Designing a nanobody against deoxyuridine 5'-triphosphate nucleotidohydrolase

The target, deoxyuridine 5'-triphosphate nucleotidohydrolase: MQVKFKKLNAAIGVTIPAPAYATPGAAGIDLAASIEGPLVVAPRDRAFVPTGLAVDIPDVNVVGLVFARSGLASKHGLTLANGVGVIDSDYKGEIICAVQNNSEVPYEIKPGDRIAQMVFMPCFQVNIAYTDELTPSDRAAGGFGSTGR

The starting nanobody, numbered sequentially along its chain: DVQLVESGGGLVQAGGSLRVSCAASGRTSDTYIMGWFRQAPGKEREFVAAILTNVSNTYYADSVKGRFTISRDSAKNTVYLQMNSLKPEDTAVYYCAALPWGKGPYYYNAAAYAYWGQGTQVTVSS

Predicted complex (target, then binder):
């Protein structure tokens, strides 16, 4: 499957890293900050960080999911304010990361810093129907601990 | 609890220029995207331009690229829309809007914006 990327900033591939899979087995691509200069995210604060990229996802059953980078989250408390960013197949605007500094110290994001990662995944758009009854199962409404736990 | 007040609308001849302004007050720290939308009679409200408040990045509808420029004066909490090379099809009520935290950064989608001004009329005569 091909996904077309539009570069919205001429610096992409020059001073800001172009998106790529880092290894043959990588599940996601790193997203770099496409900003003019350093951005300081104060303790407990949030910021929108543009990536300079827009995507053309060719299939309604494909979604772009934007995740925090594990090192930034675990070591610096820099996460995504929305948990996981959802890039719908019909979203053609710039991919913008909603970063959150959950730490007690300022964090500086420099142009080109890798601030998030994006994974393309299959998804379903379902027909919603309402019912008063669910199909019986061995686990029914007993979910937590229903098997003797 | 953000209040937005537009000003600067008016009548202008085709090919002319006009600048509209949006003054923001209240809890402006809770908003991080400011946008301009417009609505012509009998049409839905459409995206015109947006600016991020924490960086200088700007976004434009294809129909206004190269003619309109959005800018921000952070000291005055004011956002401007400079409209050049105006066409009769630019005639609309222009609305300023603010996108708060808790909504996605869908800057072109009116539904993402929580705060709206009353609008200012721009009329472009042929």
């Amino acid at each position: 499957m091909q996904v077309k990327f539009k570069k919205l900033n001429a610096a992409i591939g020059v001073t800001i890293p172009a998106p790529a899979y880092a290894t043959p087995g990588a599940a996601g691509i790193d997203l770099a900050a496409s900003i003019e200069g350093p951005l300081v995210v104060a303790p407990r604060d949030r910021a929108f960080v543009p990536t300079g990229l827009a995507v053309d996802i060719p299939d309604v059953n494909v979604v772009g999911l934007v995740f925090a980078r594990s090192g930034l989250a675990s070591k610096h408390g820099l996460t995504l304010a929305n948990g996981v960013g959802v890039i719908d197949s019909d979203y053609k605007g710039e991919i913008i990361c909603a970063v959150q500094n959950n730490s007690e110290v300022p964090y500086e994001i420099k142009p080109g810093d890798r601030i998030a990662q994006m994974v393309f995944m299959p998804c379903f758009q379902v027909n919603i129907a309402y019912t008063d009854e669910l199909t019986p199962s061995d686990r029914a409404a007993g979910g937590f601990g229903s098997t003797g736990r | 609890d953000v209040q937005l007040v537009e000003s600067g609308g008016g009548l202008v001849q085709a090919g002319g220029s006009l600048r509209v302004s949006c003054a923001a007050s209240g809890r402006t720290s809770d908003t991080y995207i400011m946008g301009w939308f417009r609505q012509a009679p009998g049409k839905e409200r459409e995206f015109v331009a947006a600016i991020l408040t924490n960086v200088s990045n700007t976004y434009y509808a294809d129909s206004v690229k190269g003619r309109f420029t959005i800018s921000r004066d952070s000291a005055k909490n004011t956002v401007y829309l400079q409209m050049n090379s105006l066409k009769p099809e630019d005639t609309a009520v222009y609305y300023c809007a603010a996108l708060p935290w808790g909504k996605g950064p869908y800057y072109y989608n009116a539904a993402a914006y929580a705060y709206w001004g009353q609008g200012t009329q721009v009329t472009v005569s042929s």

Every structure here, and every verdict on binding, is computed rather than measured.

The first candidate is Lys103Ser+Gly104Ser, in the binder's CDR3, and its predicted effect on affinity is beneficial. Position 103 only grazes the target's Phe48 before and after, while 104 makes no lasting contact. The binder's Trp101 does gain packing against target Val99, so the loop may settle differently, but the contacts offer little explanation. Both serines are kept, and this candidate becomes the incumbent, the best design so far.

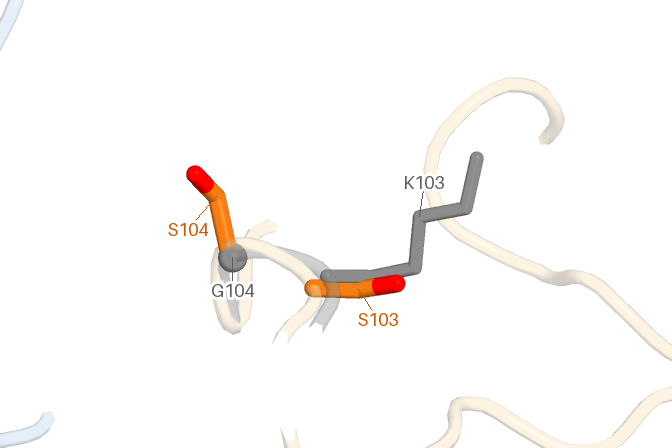
Lys103Ser+Gly104Ser, with old side chains in gray and new ones in orange; target residues, blue in these close-ups, are too distant to appear here. The close-ups each come from a single predicted structure, whose polar contacts are dashed; a bond that most other predictions lack is treated as absent in the text.

The Tyr108Asp variant, also in CDR3, seems in the model to bind less strongly than the incumbent. Tyrosine packs against the target's Tyr91 and Gly93 and hydrogen-bonds to the backbone of Lys92, whereas aspartate hardly reaches this loop. A short, charged side chain probably cannot replace the ring's broad surface, and the mutation is dropped.

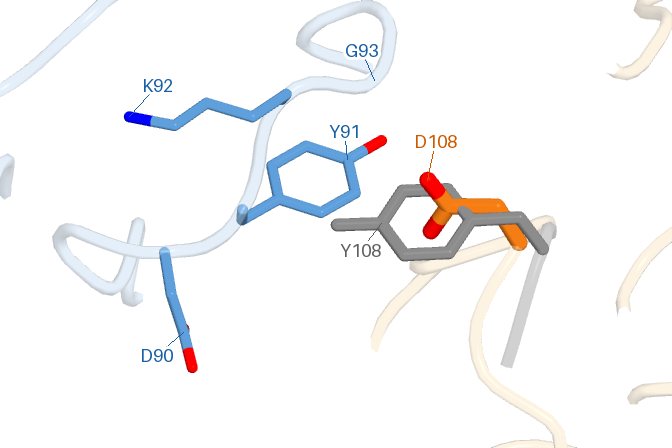
Tyr108Asp beside target Asp90, Tyr91, Lys92 and Gly93.

The model says Ile33Leu, in CDR1, leaves the strength of the interface about the same. Isoleucine rests against the target's Phe48, and leucine, branched farther from the backbone, loses that contact. The contact apparently contributes little, but with nothing gained, Ile33 stays.

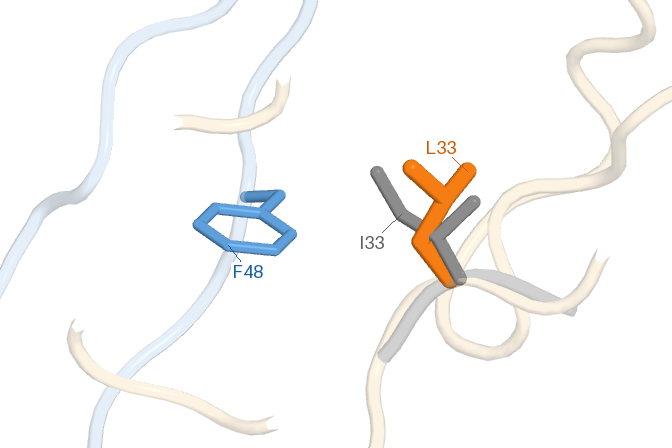
Ile33Leu beside target Phe48.

For Asn54Gln+Trp101Lys, predicted binding is lower. In CDR2, Gln54 keeps asparagine's contact with target Ala47 and its hydrogen bond to the Phe48 backbone, and adds a bond to the Arg46 backbone. In CDR3, Trp101 covers the target's Arg46, Ala47, Phe48, Ala81, Ala98 and Val99, while lysine merely brushes the edge of that patch. Losing the ring and placing a positive charge near Arg46 is the likelier cause, though the pair cannot prove it. Neither mutation is kept.

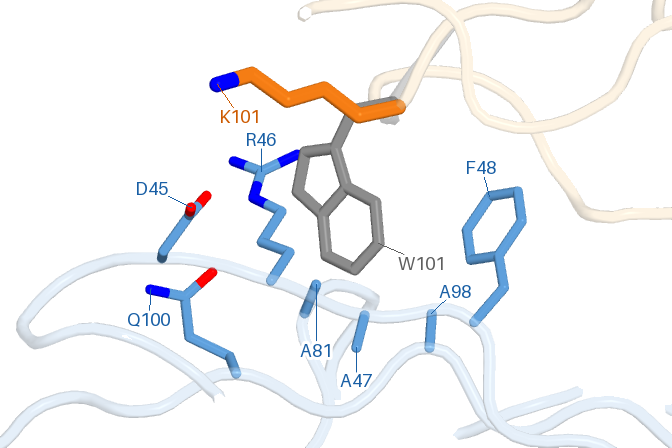
Trp101Lys with target residues including Arg46, Ala47, Phe48, Ala81 and Ala98.

The sequence containing Asn54Trp+Pro105Phe is predicted to bind far more loosely. The model cannot place it reliably, so there are no new contacts to read. In the incumbent, Asn54 bonds to the target backbone and CDR3's Pro105 sits against target Phe48 and Ile96. Either bulky ring could crowd its site, and removing proline may also loosen the loop. Both are rejected.

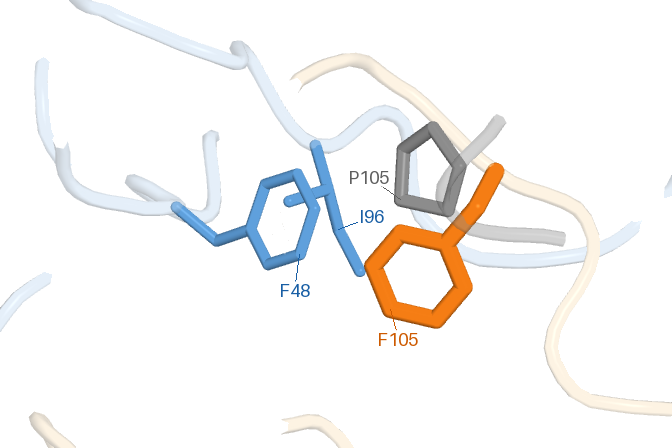
Pro105Phe laid onto the incumbent's pose, with target Phe48 and Ile96.

Relative to the incumbent, Asn54Gln+Leu99Asp probably binds about the same, by the model's estimate. Gln54 again reaches the backbones of target Arg46 and Phe48, but Asp99 in CDR3 gives up leucine's packing on Phe48. The binder's Trp101 also trades its packing on Arg46, Ala47 and Phe48 for a bond from its own backbone to Arg46. Gains and losses may cancel, and the incumbent stands.

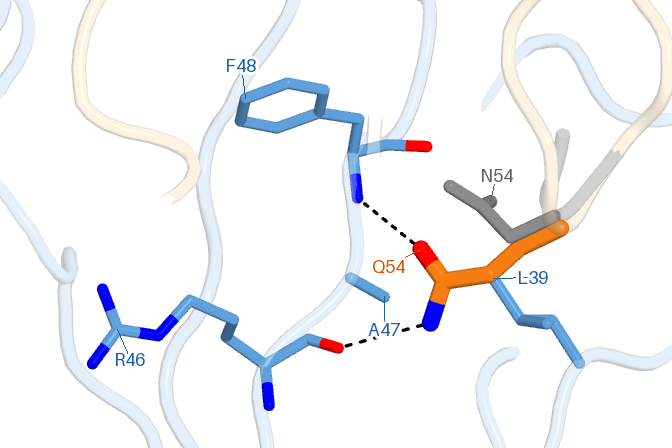
Asn54Gln with target Leu39, Arg46, Ala47 and Phe48.

With Tyr59Trp+Tyr107Phe, the predicted effect on affinity is severely detrimental, and no dependable pose emerges. Both original tyrosines hydrogen-bond to the target's Glu94: Tyr59 from CDR2 to its side chain, and Tyr107 from CDR3 to its backbone. Tyr107 also packs on Gly93 and Ile96. The replacements are aromatic but lack the hydroxyl, which suggests that a ring alone is insufficient at one or both positions. The tyrosines stay.

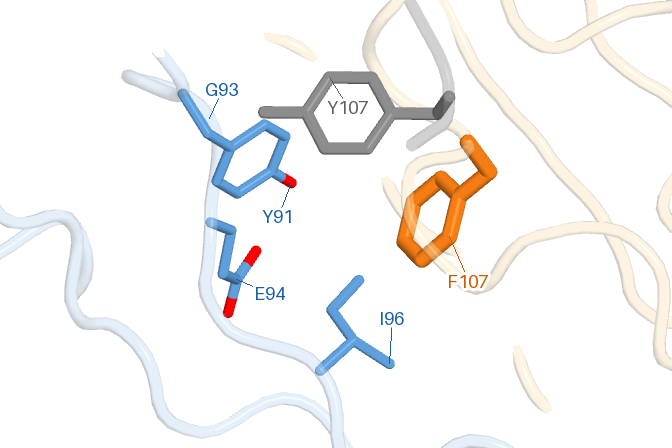
Tyr107Phe with target Tyr91, Gly93, Glu94 and Ile96.

The Trp101Phe variant appears in the model to bind about as strongly as the incumbent. Phenylalanine covers the same target patch, from Arg46 and Phe48 to Ala81 and Ala98, missing only Val99. This suggests that a flat, hydrophobic ring matters more here than tryptophan's extra size. Trp101 is retained.

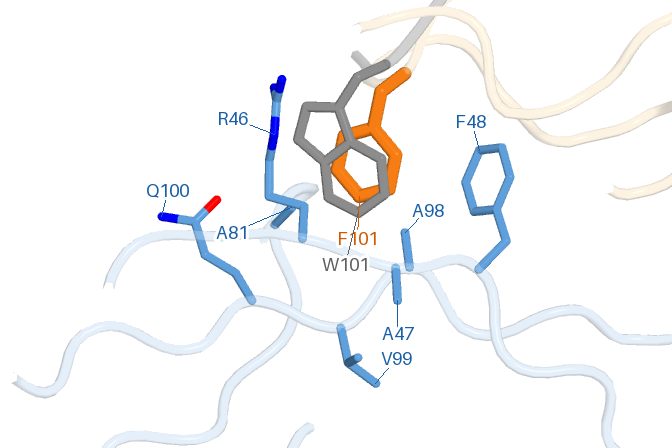
Trp101Phe with target residues including Arg46, Phe48, Ala81, Ala98 and Val99.

The model says Val55Thr+Leu99Ile weakens the interface. Val55 in CDR2 packs against the target's Leu39 and Pro50, while the more polar threonine contacts Ile35 instead. Ile99 loses leucine's contact with target Phe48, and the binder's Leu52 comes away from Ile96. Thinner hydrophobic packing plausibly explains the decline. Since Asp99 lost much the same Phe48 contact without a net penalty, position 55 is suspect, though not isolated. Neither mutation is kept.

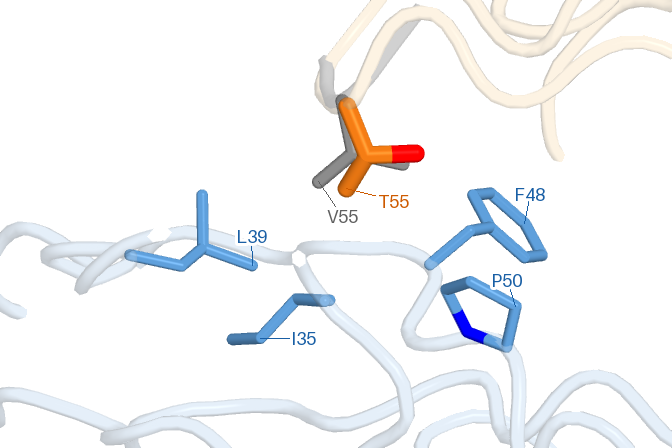
Val55Thr with target Ile35, Leu39, Phe48 and Pro50.

For Pro105Ile+Tyr108Met, predicted binding is much lower. Ile105 preserves proline's contacts with target Phe48 and Ile96, but Met108 only skims Lys92 and Gly93, losing the Tyr91 packing and the backbone hydrogen bond. That echoes Tyr108Asp, although losing proline's rigidity may add to the cost. The incumbent is unchanged.

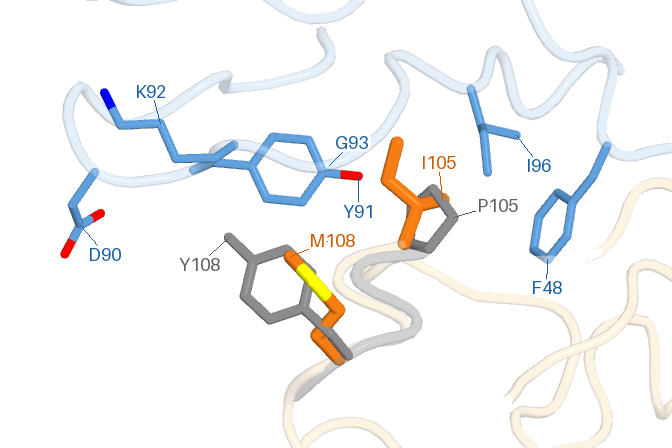
Pro105Ile+Tyr108Met with target residues including Phe48, Tyr91, Lys92, Gly93 and Ile96.

The sequence containing Leu52Gln+Tyr106Phe is expected to bind far more loosely, and the model finds no trustworthy placement for it. In the incumbent, CDR2's Leu52 lies against the target's nonpolar Pro50 and Ile96, an unpromising setting for an amide. CDR3's Tyr106 packs on target Tyr91 and hydrogen-bonds to the Val86 and Asp88 backbones, which phenylalanine's side chain cannot do. Either change could be responsible, and both are discarded.

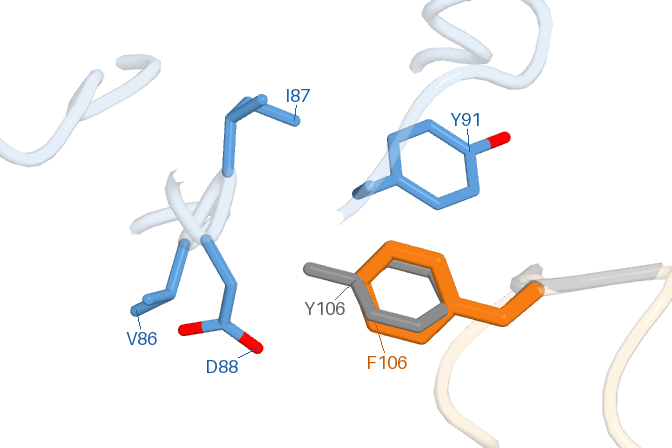
Tyr106Phe laid onto the incumbent's pose, with target Val86, Ile87, Asp88 and Tyr91.

Relative to the incumbent, Thr31Asn+Asn54Gln probably binds better, according to the model. Thr31 in CDR1 has no stable contact, whereas Asn31 hydrogen-bonds to the target's Asp45. Gln54 stays against Ala47, this time without backbone bonds, and the binder's Tyr106 gains packing on Asp88 while Tyr32 leaves Arg46 and Phe48. An amide donor suits the acidic Asp45 and may account for the gain, but neither mutation is tested alone. Both enter the new incumbent.

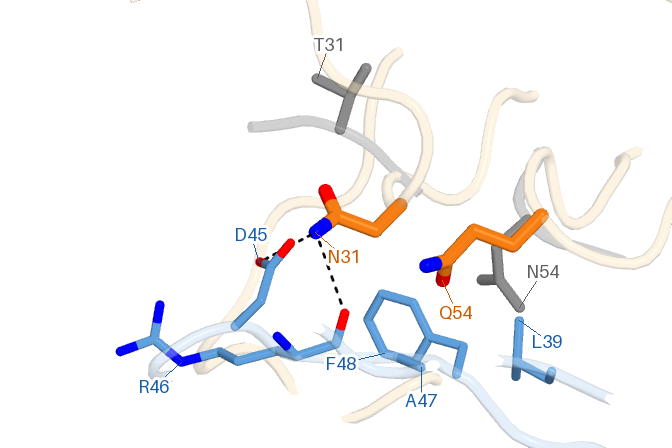
Thr31Asn+Asn54Gln with target Leu39, Asp45, Arg46, Ala47 and Phe48.

For Leu52Phe+Tyr106Asn, the predicted effect on affinity is detrimental. Phe52 keeps the target's Pro50 and Ile96 and adds Phe48, but Asn106 loses tyrosine's whole network with Val86, Asp88 and Tyr91. The bond from binder Asn31 to Asp45 also disappears. Asparagine is polar but presumably too short for the job at 106, and the candidate is set aside.

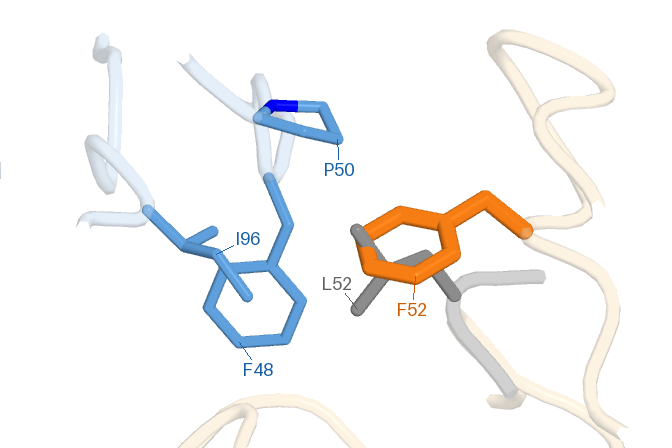
Leu52Phe with target Phe48, Pro50 and Ile96.

The Ile33Lys+Tyr59Lys variant seems in the model to bind far less strongly, with no credible pose. Lys33 puts a charge where isoleucine meets target Phe48. Lys59 could in principle pair with target Glu94, but it lacks the ring that tyrosine lays against that residue. Complementary charge apparently does not rescue this pair, and neither lysine is kept.

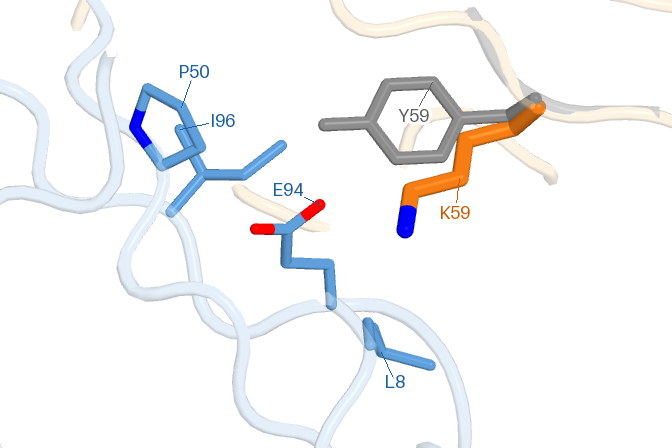
Tyr59Lys laid onto the incumbent's pose, with target Leu8, Pro50, Glu94 and Ile96.

The model says Leu52Met+Gln54Tyr greatly weakens the interface. Met52 retains the target's Pro50 and Ile96 and adds Phe48, while Tyr54 leaves Ala47 for Leu39. The binder's Arg27 also ends up near target Arg46, bringing like charges together. As with Asn54Trp, a large ring at 54 may fit poorly, though the contacts do not fully explain so large a drop. The incumbent remains.

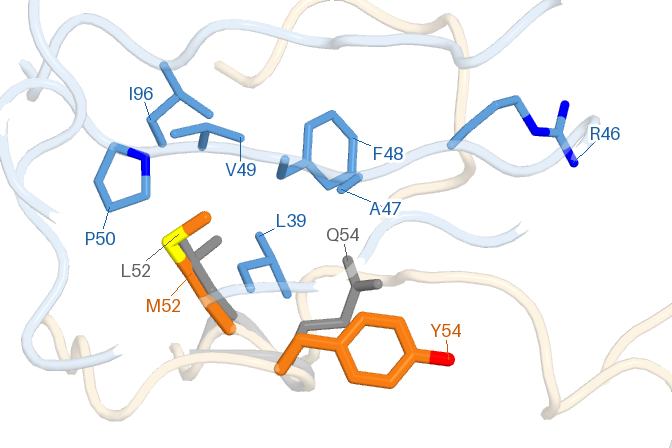
Leu52Met+Gln54Tyr with target residues including Leu39, Ala47, Phe48, Pro50 and Ile96.

For Pro100Gly, in CDR3, predicted binding is higher. Proline only grazes target Phe48, and glycine only grazes Arg46. The larger changes lie elsewhere: the binder's Tyr32 now packs on Asp45 and Arg46 and hydrogen-bonds to Asp45, while Asn31 loses its bond and Trp101 leaves Ala47. Glycine's small size and flexibility may let the neighboring loops resettle. The mutation is kept.

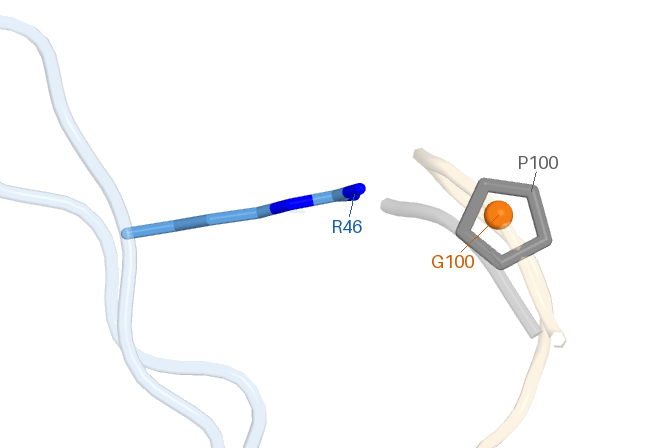
Pro100Gly beside target Arg46.

The best design overall carries Thr31Asn+Asn54Gln+Pro100Gly+Lys103Ser+Gly104Ser. It is predicted to bind far better than the start, with a confidently modelled interface.

Its sequence: DVQLVESGGGLVQAGGSLRVSCAASGRTSDNYIMGWFRQAPGKEREFVAAILTQVSNTYYADSVKGRFTISRDSAKNTVYLQMNSLKPEDTAVYYCAALGWGSSPYYYNAAAYAYWGQGTQVTVSS

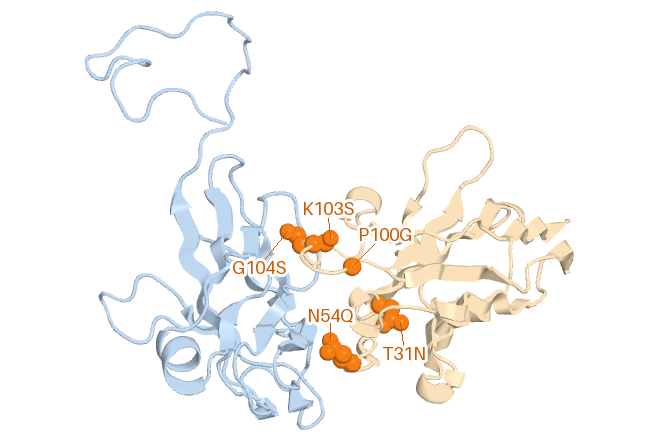
The final complex, with the target pale blue, the binder pale orange and side chains that differ from the start as orange spheres.

The predictions favor a binder that meets the target's loop from Asp88 to Glu94 with tyrosines at 59, 106, 107 and 108, each supplying both a ring and hydrogen bonding. Every candidate that replaces one fares worse, although only Tyr108 is tested alone. On the target's strands, they favor hydrophobic Leu52, Val55 and Pro105 over Leu39, Phe48, Pro50 and Ile96, and an aromatic ring at 101, tryptophan or phenylalanine, near Arg46 and Ala81.

Around target Asp45 and the backbone from Arg46 to Phe48, the models favor neutral hydrogen-bond donors, finally Tyr32 and Gln54. Small residues at binder positions 100 and 103, with serine at 104, accompany gains despite making little contact themselves. The changes to avoid, on evidence mostly from paired mutations, are losing the tyrosines, bulky rings at 54, replacing Pro105, and polar or charged side chains at 52, 55 and 101.